Researcher: The target is the chemotaxis phosphatase CheX-like domain-containing protein from Pirellulaceae.

Target sequence: MSRPAIEVIDEEFSNAISELFDFYCDSEIQPKIMTRRESAELLHCEADACCTNKEMVTSSIGICGSGLRCSIGLLTHAQTISKLCQGSAQCPTDWAGELANQLAGRFKNRIAAYDVSCQMGLPVSVRGLQLGFTTGCDQQTIQAVRLDFGVVIVLLHVNVDPALSWEHHPDLVSADEGSLHFF

Starting binder: FEYIRIIVRMDVDGRKVWARVLVPPEDVPEEARNLVQMNRNFYSHADSLEIESVELETVELTEEELN

Modeller: All structures and binding effects here are computed, and none has been tested experimentally.

Researcher: Binder L22, in strand 2, pairs its backbone with target L129 and rests against L129 and Q130. Does L to M at position 22 cost us any binding?

Modeller: No cost; predicted binding holds. Methionine keeps those contacts, so either hydrophobic side chain seems adequate. We keep the starting design.

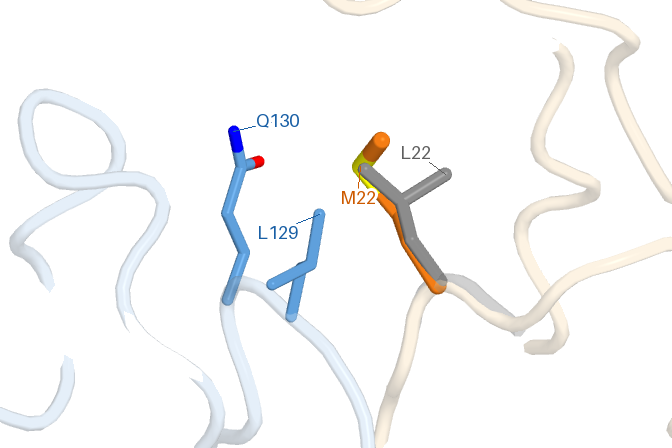
L to M at position 22 beside target L129 and Q130, with the old side chain gray, the new one orange and target residues blue. The close-ups each come from a single predicted structure, whose polar contacts are dashed; the text follows the consensus of the predictions, so the two can differ.

Researcher: L35, in the binder's helix, touches target V126. Is L to Y at position 35 deleterious?

Modeller: No, it is predicted to be neutral. Tyrosine also reaches target L131, but binder W18 loses a backbone hydrogen bond to target T134, perhaps offsetting that. Leucine stays.

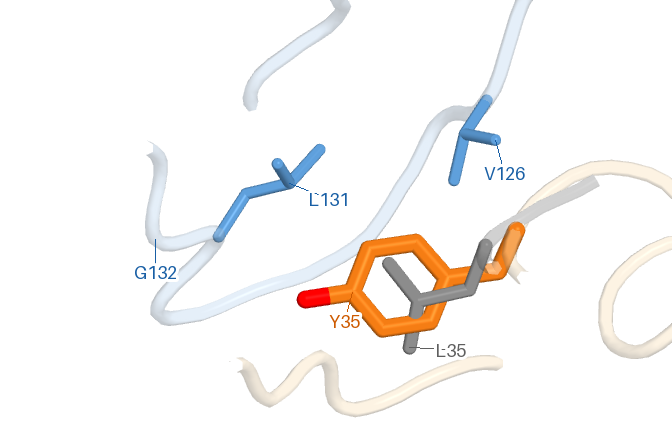
L to Y at position 35, with target V126, L131 and G132.

Researcher: Binder R20, in strand 2, lies against target G132, bonded backbone to backbone. Is binding diminished with R to T at position 20?

Modeller: No, it is undiminished in the model. Threonine preserves both contacts, and the backbone bond needs no particular side chain. The running best stands.

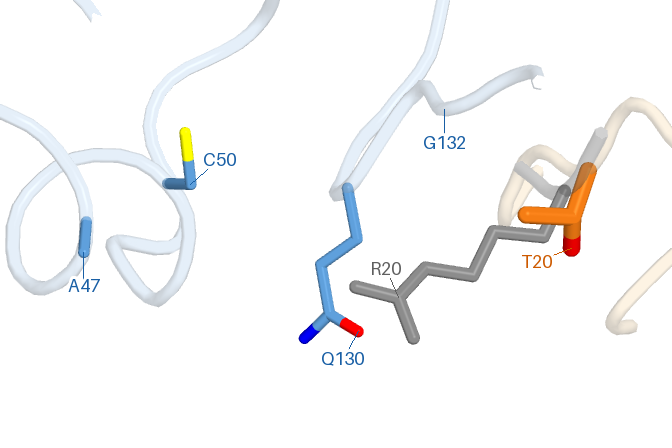
R to T at position 20, near target Q130 and G132.

Researcher: In the binder's helix, F42 meets target S60, G73 and H157, and Y43 meets C137. Do F to Y at position 42 and Y to E at position 43 make a better binder?

Modeller: No, a far worse one by prediction, with no reliable docking. An added hydroxyl or a charge replacing a ring may suit this surface poorly, but we can't separate them. Both are dropped.

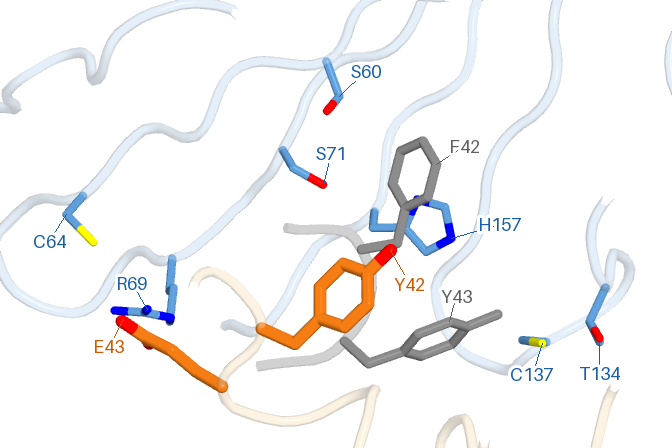
F to Y at position 42 and Y to E at position 43, overlaid on the earlier pose near target S60, C137 and H157.

Researcher: Binder R15, in strand 2, touches target C137, and loop residue E64 forms a salt bridge with target K54. Is the effect of R to L at position 15 with E to M at position 64 positive, negative or null?

Modeller: Strongly negative for predicted affinity. The mutant has no dependable placement and is discarded. Two charges disappear together, so neither can be singled out.

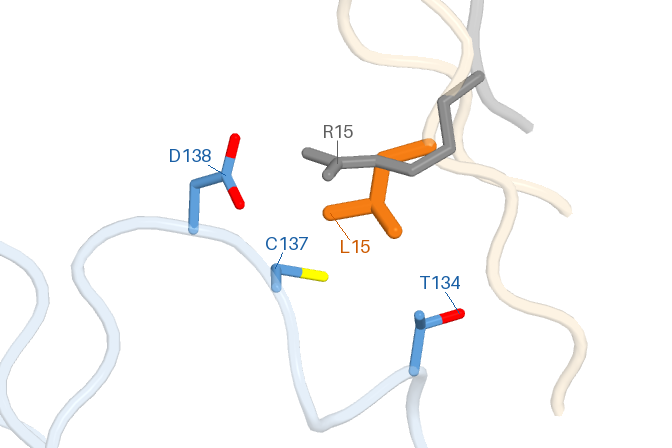
R to L at position 15, overlaid on the earlier pose near target T134, C137 and D138.

Researcher: Does E to A at position 64 alone, removing that bridge to target K54, cost us anything?

Modeller: No, modelled binding holds. Alanine contacts K54 through a backbone hydrogen bond. The bridge looks dispensable, so its loss probably doesn't explain the previous mutant. We retain glutamate.

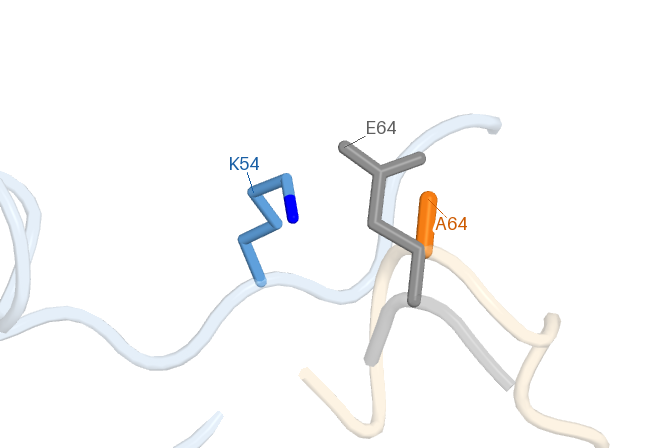
E to A at position 64, with target K54.

Researcher: Binder Y43 touches target C137, and L61, in strand 3, touches target N53. Is Y to R at position 43 with L to M at position 61 deleterious?

Modeller: Yes, severely so in the prediction, which finds no convincing complex. Another charge at 43 makes that position suspect, though methionine could contribute. Neither is kept.

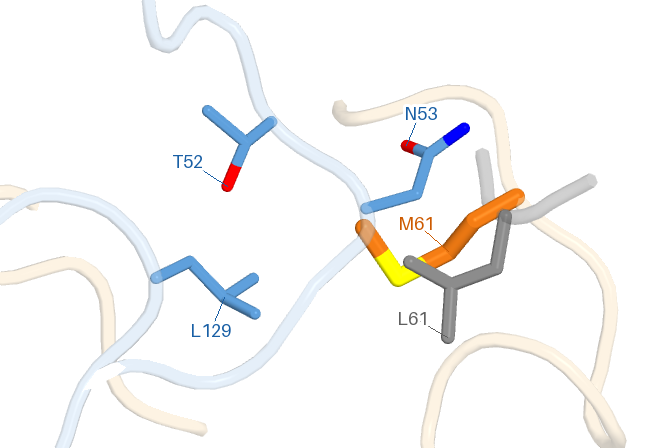
L to M at position 61, near target T52, N53 and L129.

Researcher: In strand 2, binder V17 sits against target T134, and R20 pairs with G132. Is binding diminished by V to E at position 17 with R to K at position 20?

Modeller: No, predicted binding is enhanced, and this becomes the running best. Glutamate hydrogen-bonds to T134 while lysine preserves the backbone pairing. The new bond may help, but neither change appears alone.

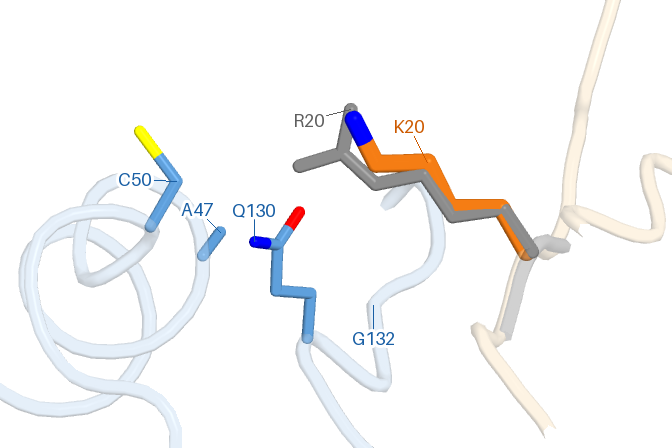
R to K at position 20, near target Q130 and G132.

Researcher: Binder Y43 now hydrogen-bonds to the backbone of target T134 and leans on H157. Does Y to N at position 43 make a better binder?

Modeller: No, a worse one in the model. Asparagine makes no lasting contact, probably being too short to replace the ring. Tyrosine stays.

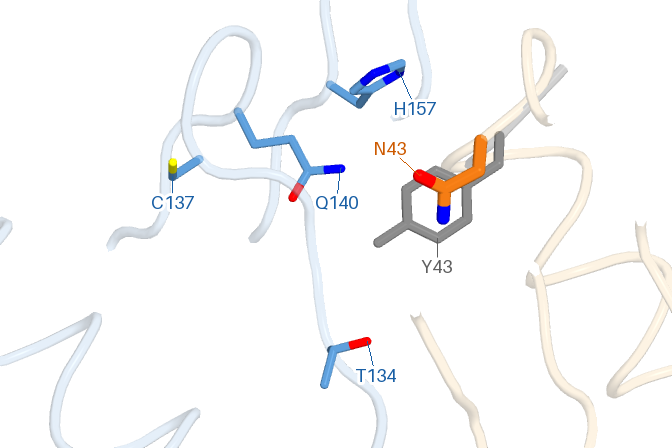
Y to N at position 43, with target T134, Q140 and H157.

Researcher: Binder M38, in the helix, touches target T58, V124 and V126. Is the effect of M to W at position 38 positive, negative or null?

Modeller: Positive for predicted affinity. Tryptophan keeps those neighbours, adds target S59, S60 and F133, and hydrogen-bonds to T58. Its broad ring, with an NH donor, seems suited to this partly hydrophobic, partly polar sheet. This is the new running best.

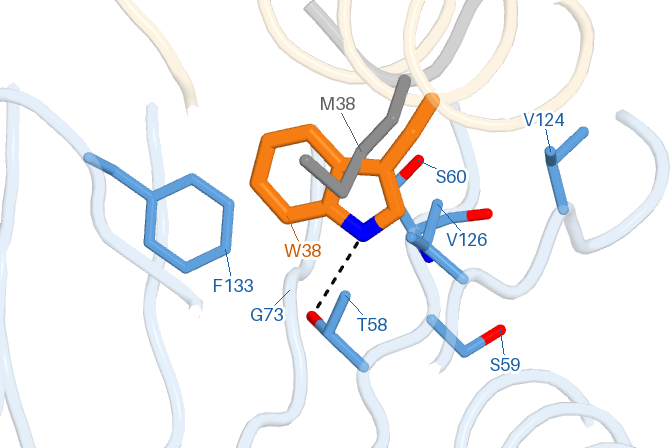
M to W at position 38, with target T58, S59, S60, V124, V126 and F133.

Researcher: Here binder Y43 hydrogen-bonds to target Q140 and touches H157. Does Y to F at position 43 cost us binding?

Modeller: No cost is predicted. Phenylalanine loses the bond but keeps the H157 contact, suggesting the ring matters more than the hydroxyl. The running best is unchanged.

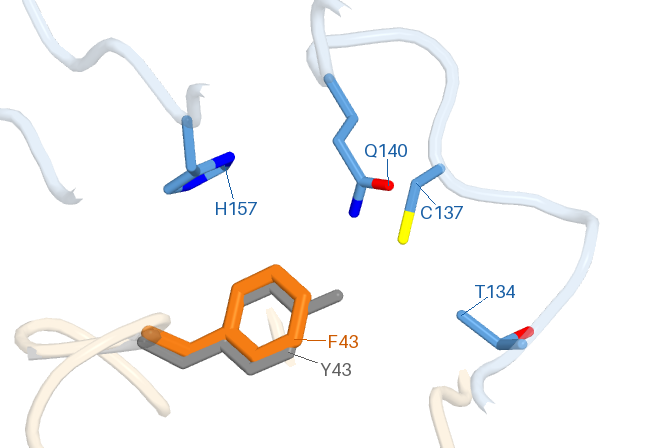
Y to F at position 43, with target Q140 and H157.

Researcher: Binder L35 touches target V126, and N41, also helical, hydrogen-bonds to the backbones of target S60 and L122. Is L to P at position 35 with N to K at position 41 deleterious?

Modeller: Yes, predicted binding falls sharply, and both are dropped. Proline loses V126, and lysine only rests against target V124. Proline may distort the helix, or the lost hydrogen bonds may matter, or both.

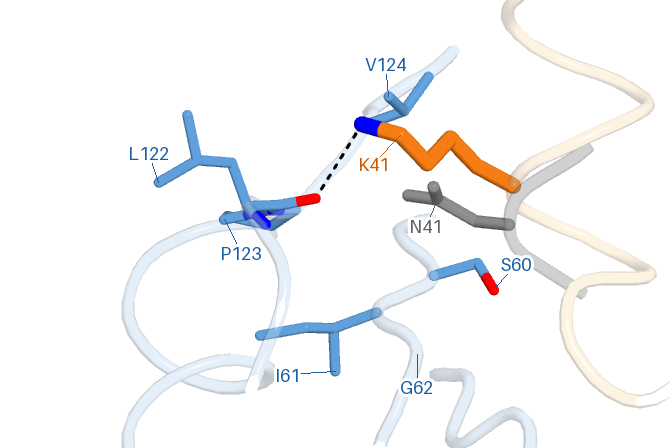
N to K at position 41, near target S60, L122 and V124.

Researcher: Binder S44, just past the helix, grazes target R69. Is binding diminished by S to A at position 44?

Modeller: No, it is computed to be undiminished. Alanine has no persistent contact, but there was apparently little to lose. Serine remains.

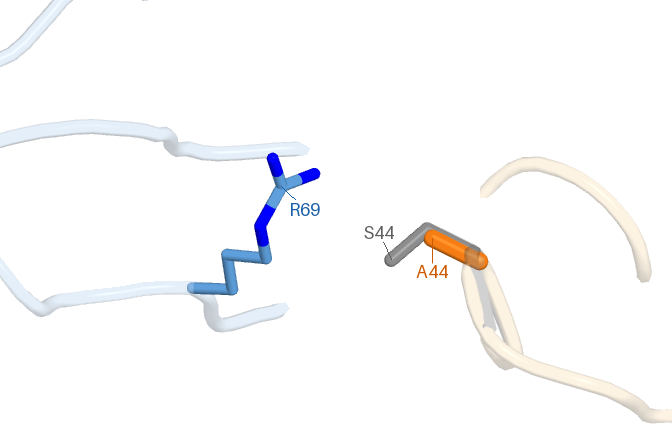
S to A at position 44, with target R69.

Researcher: Binder K20 pairs with target G132, while Y43 contacts Q140 and H157. Do K to S at position 20 and Y to F at position 43 make a better binder?

Modeller: No, the prediction is about the same. The backbone pairing and the ring against H157 both survive, which probably suffices. Neither change is adopted.

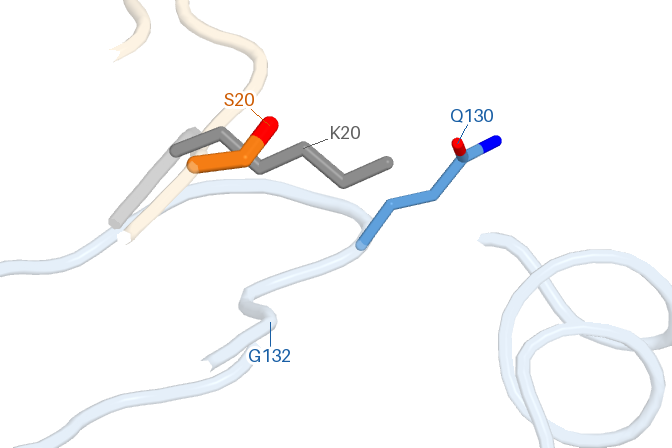
K to S at position 20, near target Q130 and G132.

Researcher: Binder F42 now spreads over target S71, I72, G73, Q140 and L155 to H157. Is the effect of F to S at position 42, again with K to S at position 20 beside target G132, positive, negative or null?

Modeller: Essentially null in the model. Serine 42 touches only H157, and serine 20 keeps its pairing. Binder W38 extends to target L155, possibly compensating for the missing ring. The running best stands.

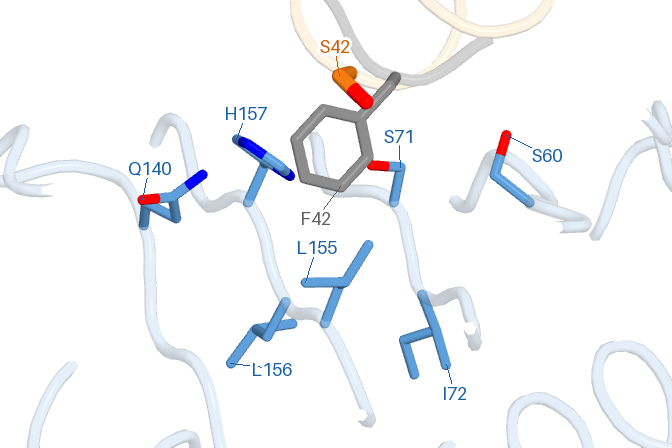
F to S at position 42, with target S71, I72, Q140, L155 and H157.

Researcher: Binder E50, in strand 3, has no stable target contact. Does E to K at position 50 cost us anything?

Modeller: No, it gains predicted binding and is kept. Lysine makes no stable contact either. Elsewhere, binder H45 meets target C70 and F42 shifts toward F133, but the contacts don't clearly explain the gain.

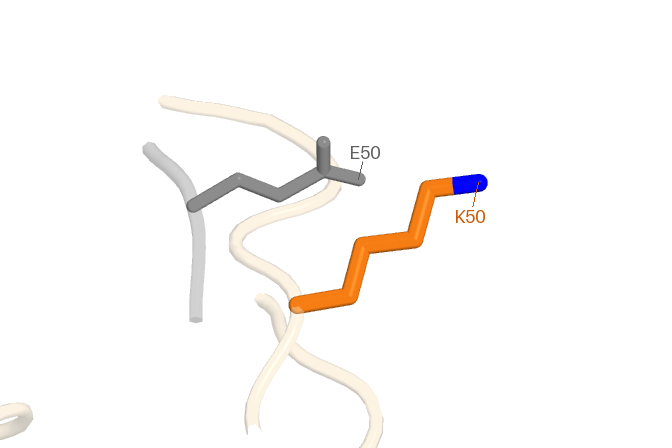
E to K at position 50, with the old binder overlaid on the new pose and no target residue near enough to draw.

Researcher: Which design is best overall?

Modeller: That mutant, carrying E17, K20, W38 and K50. Its interface is confidently modelled, and it is predicted to bind far better than the start.

Final binder: FEYIRIIVRMDVDGRKEWAKVLVPPEDVPEEARNLVQWNRNFYSHADSLKIESVELETVELTEEELN

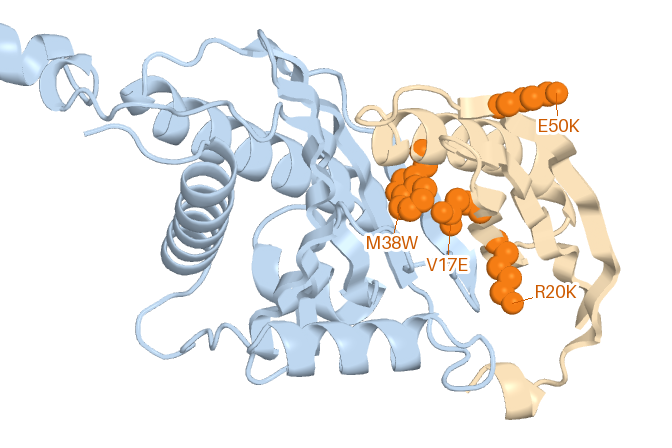
The final complex, with the target pale blue, the binder pale orange and changed side chains as orange spheres.

Researcher: What does this target want from a binder?

Modeller: The predictions favor a strand whose backbone, at binder positions 18, 20 and 22, pairs with target T134, G132 and L129. Position 20 accepts varied side chains, 22 takes leucine or methionine, and glutamate at 17 can bond to T134.

On the binder's helix, they favor tryptophan at 38 across target T58, S60, V124 and V126, leucine or tyrosine at 35, asparagine at 41 for backbone hydrogen bonds, and an aromatic ring at 43 against target H157. Phenylalanine 42 makes broad contact yet seems replaceable by serine alongside W38. Lysine at 50 is favored for unclear reasons.

Avoid asparagine at 43. Be wary of charges there, tyrosine at 42, proline at 35, lysine at 41, leucine at 15, and methionine at 61 or 64, although each of those fares badly only in a paired change.